# Reading a minibinder's interface with a Ruminococcus HPr protein

The surface our binder covers is formed by two helical stretches of the target and the loops beside them. It presents leucine, valine and methionine side chains among polar and charged neighbours. The target is an HPr family phosphocarrier protein from Ruminococcus, and the binder is a helical miniprotein of 64 residues.

Target sequence: MPRYSIGFHNTKEMLDFVNLANRFEGEIDLKSGVQVVDGKSLMGVLAIAERDRMEMTIYGEDSQALLGEMKNIADVKEIRF

Starting binder sequence: SSIRERLIEAIRDLKDEPPEFKQKIRDEIYEYLERLKEEFGEDDEEVEEFRRRVDELFDRVFGQ

Modelled complex:
């Protein structure tokens, strides 16, 4: 499963991300170190998003469509090993 | 910036969002406020000031 990094430039991008995530039926995880939060939770995203990049995992069908929309609102890049 | 200041910024950005999303975010933020009250006590001055700021902002976001 591909992994992505995501970065936010400001709180508006975080809010837009949460709004978009809440319209998606599958799960979305954001990870920073050992911390993992629900991408559909504003409190979770704010607690973990310190302007540094986080690892994002999207679970479910149509995850590629969601990823396309996320690239319009935040800095999303594929993580390569 | 602190998580409380980020929450203030986020509430300001809710004005033009759909009512359903605004209500969801409102519920989540007030749950956070309840946890702050449990952690720091009902008399904590900073928590009460934050609560008042949040109340005023949501009054504007929902058109009161």
């Amino acid at each position: 499963m591909p992994r992505y990094s995501i970065g936010f430039h400001n709180t508006k991008e975080m809010l837009d991300f949460v709004n978009l995530a809440n319209r998606f039926e599958g799960e979305i995880d954001l990870k920073s170190g050992v911390q993992v939060v629900d991408g559909k939770s504003l409190m979770g995203v704010l607690a973990i998003a310190e302007r540094d990049r986080m690892e994002m995992t999207i679970y479910g069908e149509d995850s590629q469509a969601l990823l396309g929309e996320m690239k319009n609102i935040a800095d999303v890049k594929e993580i390569r090993f | 910036s602190s998580i409380r200041e980020r929450l203030i910024e986020a509430i300001r950005d809710l004005k033009d969002e759909p009512p359903e999303f605004k209500q969801k975010i409102r519920d989540e933020i007030y749950e956070y406020l309840e946890r702050l009250k449990e952690e720091f006590g009902e008399d904590d001055e900073e928590v009460e000031e934050f609560r008042r700021r949040v109340d005023e902002l949501f009054d504007r976001v929902f058109g009161q």

The structures and binding effects discussed here all come from computation, and none has been measured. Each variant is compared with the parent sequence, meaning the best design up to that point.

## 1. Tyr32Phe

How should the Tyr32Phe variant rank against the parent sequence in binding the target?

Prediction: Below the parent.

Tyr32, in the binder's second helix, rests against target Met43, and phenylalanine does the same. Only the hydroxyl group is removed, and the contacts do not explain why that matters. Tyrosine stays.

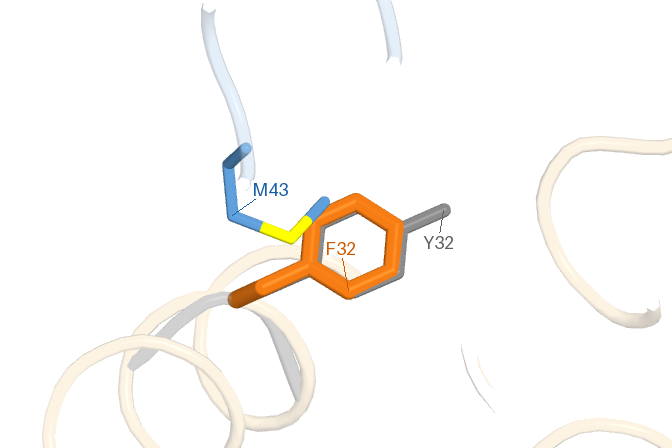
Tyr32Phe beside target Met43, with the old side chain in gray, the new one in orange and the target residue in blue. The close-ups each come from a single predicted structure, whose polar contacts are dashed; only those that persist from model to model count as bonds in the text.

## 2. Ile3Leu and Phe21Val

Is the variant with Ile3Leu and Phe21Val a gain, a loss or neutral for binding?

Prediction: A loss.

In the binder's first helix, Ile3 only grazes the target, while leucine settles against target Leu46. In the second helix, Phe21 spans target Leu15, Val18 and Asn19, but valine reaches only Asn19. Losing the broad ring's hydrophobic cover is the likelier cause, although this pair cannot separate the mutations. Neither is kept.

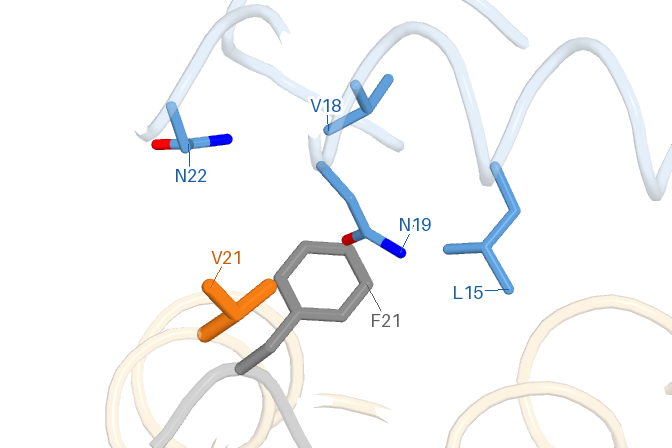
Phe21Val with target Leu15, Val18, Asn19 and Asn22.

## 3. Ile25Arg and Tyr32Ala

In which direction do Ile25Arg and Tyr32Ala shift affinity?

Prediction: Downward; affinity likely drops sharply.

In the parent, these second-helix residues meet neighbouring hydrophobic side chains: Ile25 touches target Leu42, and Tyr32 touches target Met43. The variant cannot be placed reliably on the target, so we have no new contacts to read. A charge beside leucine and a missing ring beside methionine could each do harm. The parent stands.

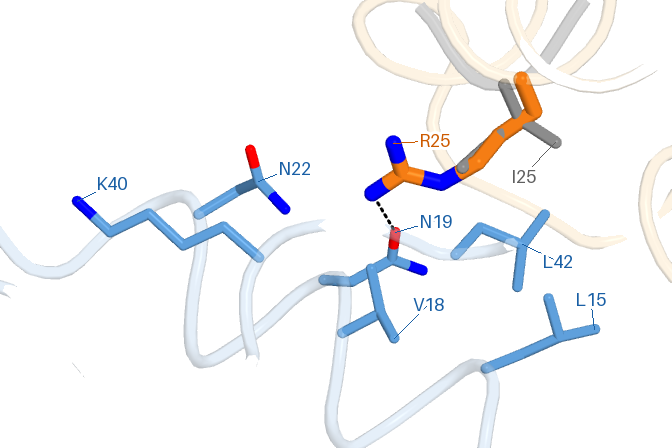
Ile25Arg with target Leu15, Val18, Asn19, Asn22, Lys40 and Leu42.

## 4. Glu17Asp and Ile25Leu

Is the variant with Glu17Asp and Ile25Leu predicted to be the better binder?

Prediction: No, far worse.

In the binder's loop, Asp17 keeps the hydrogen bond to target Asn19 and no longer sits close to the like-charged target Asp16. Binder Leu25 still meets target Leu42. Elsewhere, binder Arg6 loses its hydrogen bond to the backbone of target Leu46. The binder may sit a little differently, but these contacts hardly account for so large a drop. Both mutations are discarded.

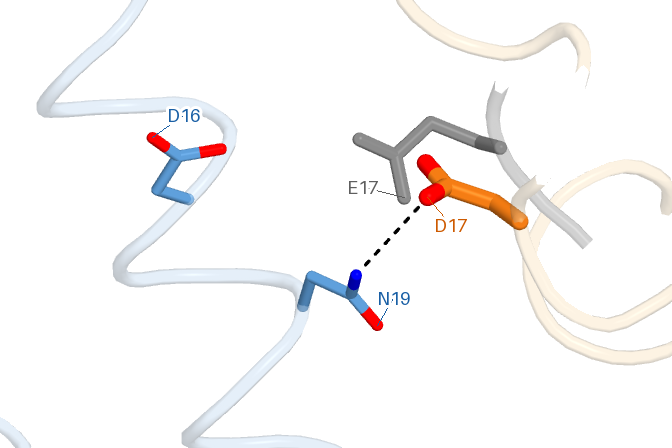
Glu17Asp with target Asp16 and Asn19.

## 5. Glu28Leu

Where should Glu28Leu rank relative to the parent sequence?

Prediction: Far below it.

Glu28, in the binder's second helix, hydrogen-bonds to target Ser41 and to the backbone of target Leu42 and Met43. This is the start of a target helix, where exposed backbone NH groups typically welcome a carboxylate. Leucine's side chain cannot accept such bonds, and the variant has no dependable bound arrangement. We can infer that the glutamate is an anchor, and it stays.

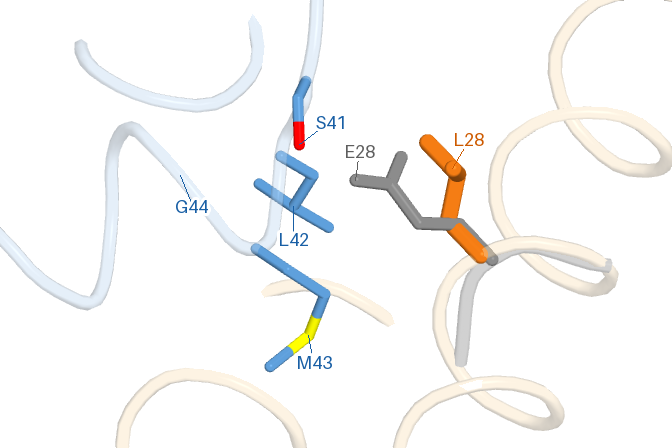
Glu28Leu, laid onto the earlier design's pose, with target Ser41, Leu42, Met43 and Gly44.

## 6. Arg6Glu and Tyr32Lys

Would you label Arg6Glu with Tyr32Lys a gain, a loss or neutral?

Prediction: A large loss.

Arg6, in the binder's first helix, lies along target Leu46 and hydrogen-bonds to the backbone of that residue and of Ala49. Glutamate reverses the charge and cannot donate those bonds, while lysine replaces the ring beside target Met43. The variant's placement is too uncertain to interpret, and either mutation could be responsible. Neither goes forward.

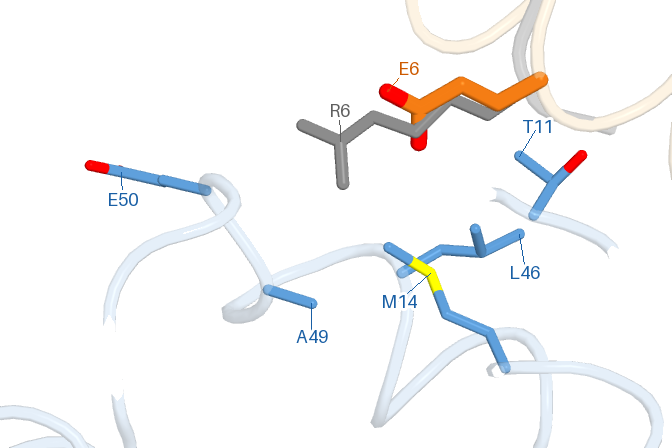
Arg6Glu with target Thr11, Met14, Leu46, Ala49 and Glu50.

## 7. Leu7Phe

Which way does Leu7Phe move affinity?

Prediction: Downward; affinity likely falls.

From the binder's first helix, Leu7 contacts target Met43 and Leu46. Phenylalanine keeps both and also reaches target Leu42. Touching more of a surface need not mean fitting it better, and the rigid ring may suit this space less well. Leucine is retained.

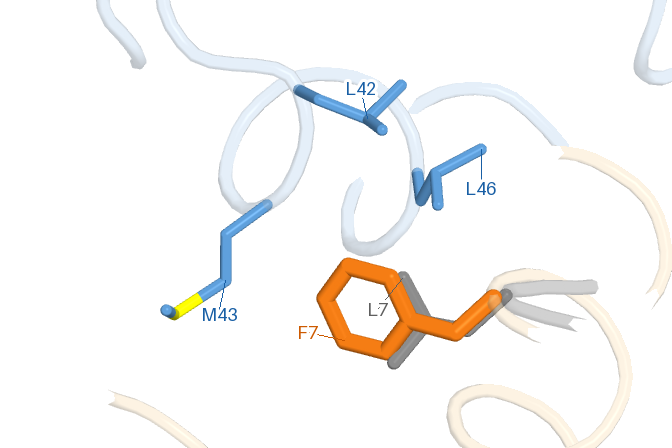
Leu7Phe with target Leu42, Met43 and Leu46.

## 8. Ile29Thr

Do we expect Ile29Thr to give the better binder?

Prediction: Yes, better.

Position 29 is in the binder's second helix, and neither isoleucine nor the smaller, more polar threonine makes a lasting contact with the target. The contacts therefore offer no explanation, though an indirect effect on how the binder's helices settle is possible. Ile29Thr becomes part of the parent sequence.

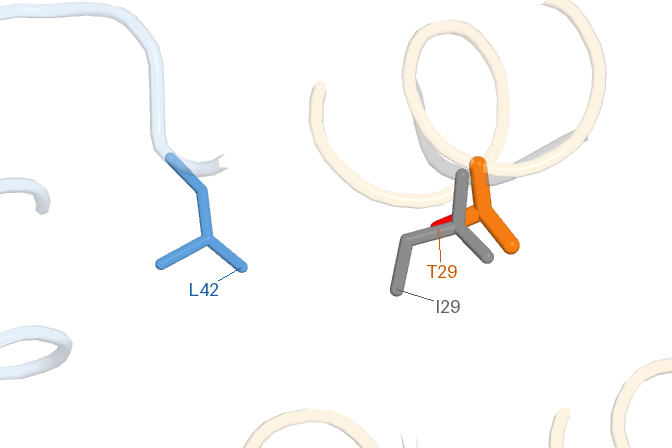
Ile29Thr with target Leu42.

## 9. Ala10Met and Phe21Tyr

How should the variant with Ala10Met and Phe21Tyr rank against this parent?

Prediction: Far below it.

Ala10, in the binder's first helix, only brushes the target, whereas methionine reaches target Met14, Leu15, Leu42 and Leu46. Binder Tyr21 adds hydrogen bonds to the backbone of target Leu15 and Asn19 but gives up the ring's contacts with Val18 and Asn22.

Other residues respond. Binder Arg6 now touches target Thr11, and binder Ile25 touches target Leu15. However, binder Lys24 leaves target Asn22, and binder Glu17 and Glu28 lose their hydrogen bonds to target Asn19 and Ser41, respectively. The combined bulk may push the interface out of register. Both mutations are dropped.

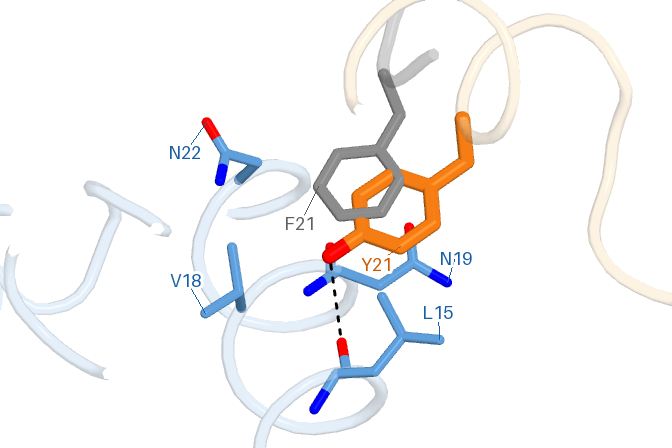
Phe21Tyr with target Leu15, Val18, Asn19 and Asn22.

## 10. Arg6Leu

For binding, is Arg6Leu a gain, a loss or neutral?

Prediction: About neutral.

In the current parent, binder Arg6 leans on target Leu46 and forms a salt bridge with target Glu50. Leucine loses the bridge, keeps Leu46 and adds target Thr11. Perhaps the added contact compensates, or the bridge contributes little. The parent keeps arginine.

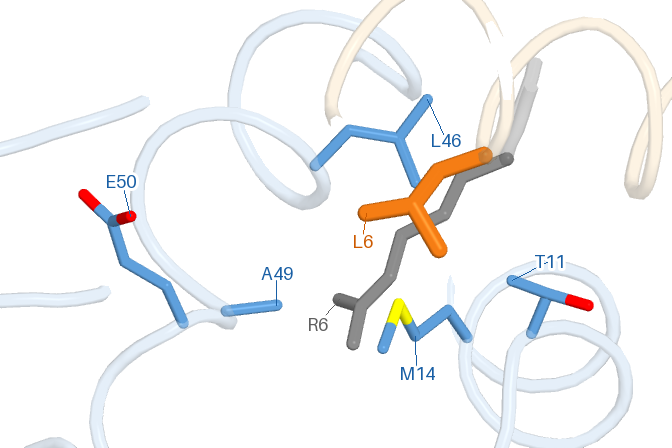
Arg6Leu with target Thr11, Met14, Leu46, Ala49 and Glu50.

## 11. Arg6Met

In which direction does Arg6Met shift affinity?

Prediction: Neither; affinity likely stays about the same.

Methionine maintains the contact with target Leu46 without the bridge to target Glu50, and binder Ile3 slips off target Ala47. Together with Arg6Leu, this suggests that a nonpolar contact with Leu46 is enough at this position. The parent is unchanged.

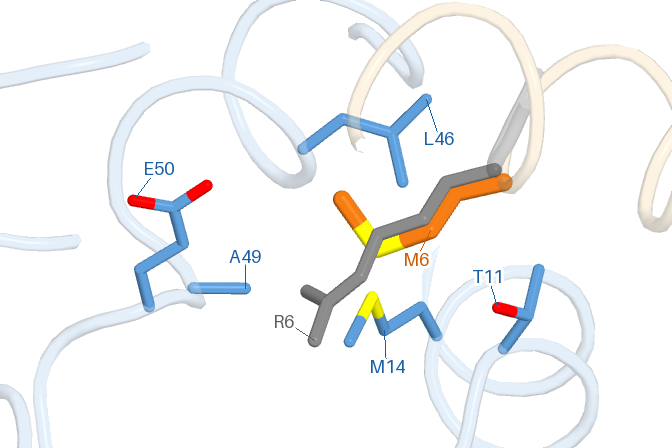
Arg6Met with target Thr11, Met14, Leu46, Ala49 and Glu50.

## 12. Ile3Leu and Glu17Asp

Are Ile3Leu and Glu17Asp together predicted to make a better binder?

Prediction: No, a comparable one.

Binder position 3 trades target Ala47 for Met43 and Leu46, while binder Asp17 preserves the hydrogen bond to target Asn19. Neither mutation is adopted. Each appears earlier in a losing pair, so their tolerance here points toward their partners, Phe21Val and Ile25Leu, as the costly ones. That remains an inference, because the parent differs and effects can cancel.

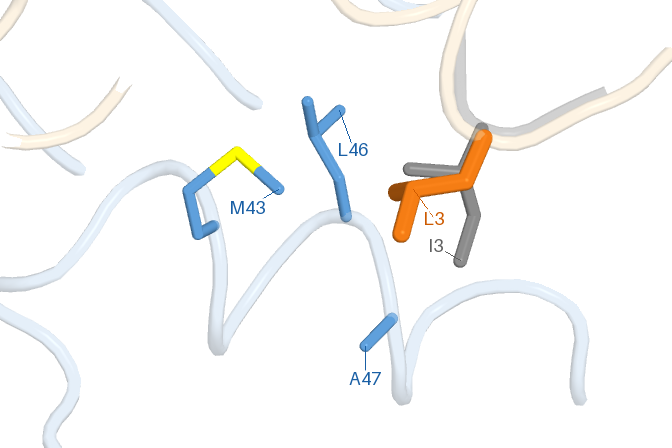
Ile3Leu with target Met43, Leu46 and Ala47.

## 13. Leu7Met

Where should Leu7Met rank against the parent sequence?

Prediction: Below it.

Methionine meets target Met43 and Leu46 just as leucine does, so the contacts do not distinguish them. Since phenylalanine also fares worse, this position seems to prefer leucine's compact, branched shape. Leu7 stays in the binder.

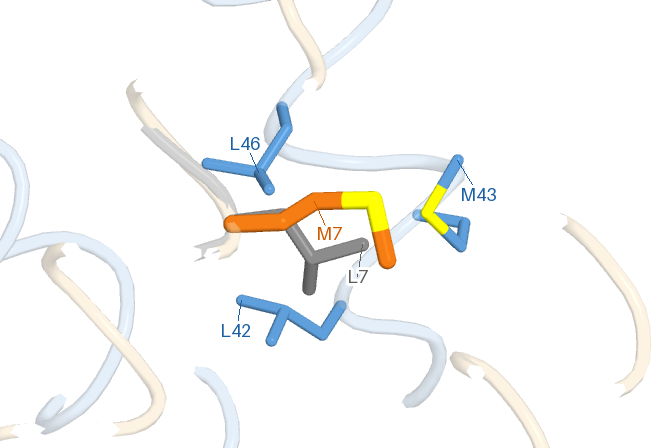
Leu7Met with target Leu42, Met43 and Leu46.

## 14. Leu7Met and Glu28Trp

Should we call Leu7Met with Glu28Trp a gain, a loss or neutral?

Prediction: A large loss.

No trustworthy complex emerges for this variant. Leu7Met is unfavorable alone, but this drop is greater. Like leucine at binder position 28, tryptophan cannot reproduce the carboxylate's hydrogen bonds to target Ser41, Leu42 and Met43, which plausibly explains the extra damage. The parent stands.

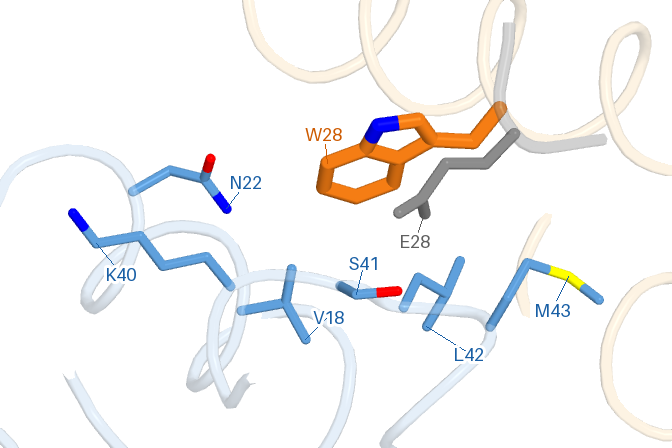
Glu28Trp with target Val18, Asn22, Lys40, Ser41, Leu42 and Met43.

## 15. Glu17Lys and Phe50Leu

Which way do Glu17Lys and Phe50Leu move affinity?

Prediction: Upward; affinity likely rises.

Binder Glu17 hydrogen-bonds to target Asn19 but holds a negative charge near target Asp16. Lysine gives up that hydrogen bond, forms a salt bridge with Asp16 and lies against target Leu15. Binder Ala10 also closes onto target Leu42.

Position 50, in the binder's third helix, has no persistent target contact before or after. Turning repulsion into attraction is an appealing explanation, but no variant separates it from an indirect effect of Phe50Leu. Both mutations join the parent sequence.

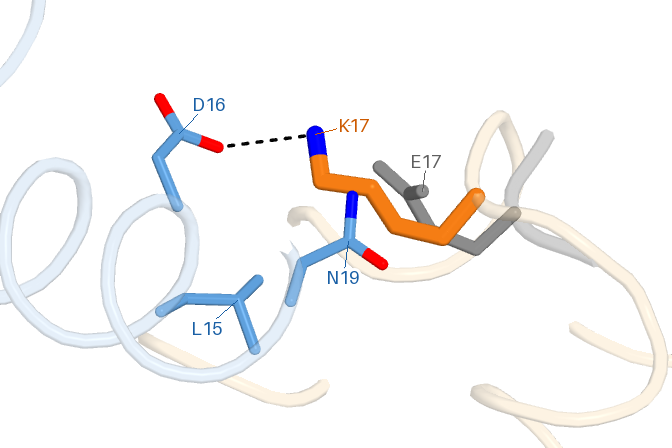
Glu17Lys with target Leu15, Asp16 and Asn19.

## 16. Asp13Leu

Is Asp13Leu predicted to give the better binder?

Prediction: No, a comparable one.

Asp13, in the binder's first helix, only skims target Lys12 and Leu15. Leucine makes firmer contact with Lys12, but a contact with a flexible lysine may be worth little. The mutation is not carried forward.

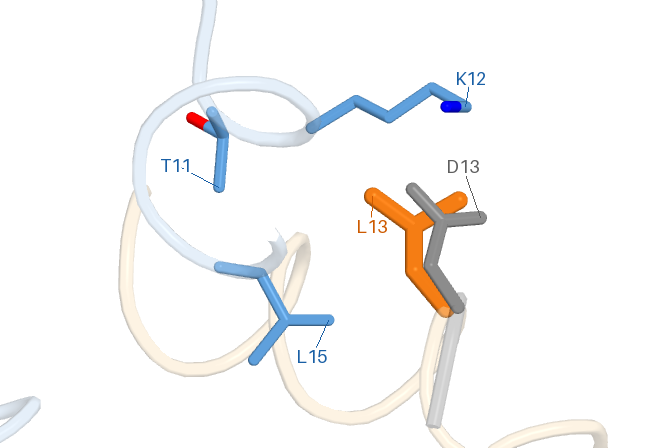
Asp13Leu with target Thr11, Lys12 and Leu15.

## The resulting design

The best design overall carries Glu17Lys, Ile29Thr and Phe50Leu. It is predicted to bind far better than the starting sequence, and its interface is modelled with confidence.

Final binder sequence: SSIRERLIEAIRDLKDKPPEFKQKIRDETYEYLERLKEEFGEDDEEVEELRRRVDELFDRVFGQ

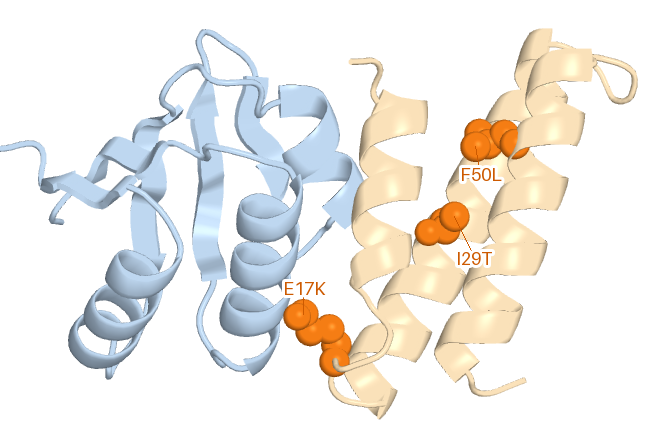
The whole final complex, with the target in pale blue, the binder in pale orange and the side chains that differ from the start as orange spheres.

## What does this target want from a binder?

The predictions favor a glutamate at binder position 28, hydrogen-bonded to target Ser41 and the backbone of Leu42 and Met43. Around it they favor well-fitted hydrophobic side chains: binder Leu7 against target Met43 and Leu46, and binder Tyr32 against target Met43. Binder Ile25 on target Leu42, and binder Phe21 across target Leu15, Val18, Asn19 and Asn22, also appear important, though that evidence comes only from paired mutations.

Near target Asp16, the favored design has lysine at binder position 17, introduced together with Leu50. Binder Thr29 helps without a stable target contact, so positions off the interface deserve attention too. There is more freedom at binder position 6, where arginine, leucine and methionine all cover target Leu46, and leucine appears tolerated at binder positions 3 and 13.

The predictions argue against replacing the binder's Glu28 with a hydrophobic residue, exchanging Leu7 for phenylalanine or methionine, removing the hydroxyl of Tyr32, or enlarging positions 10 and 21 together. Variants that put a positive charge at binder position 25 or 32 also fare badly, each alongside another mutation. On this surface, the predictions favor matched shape and preserved anchoring bonds over simply adding contacts.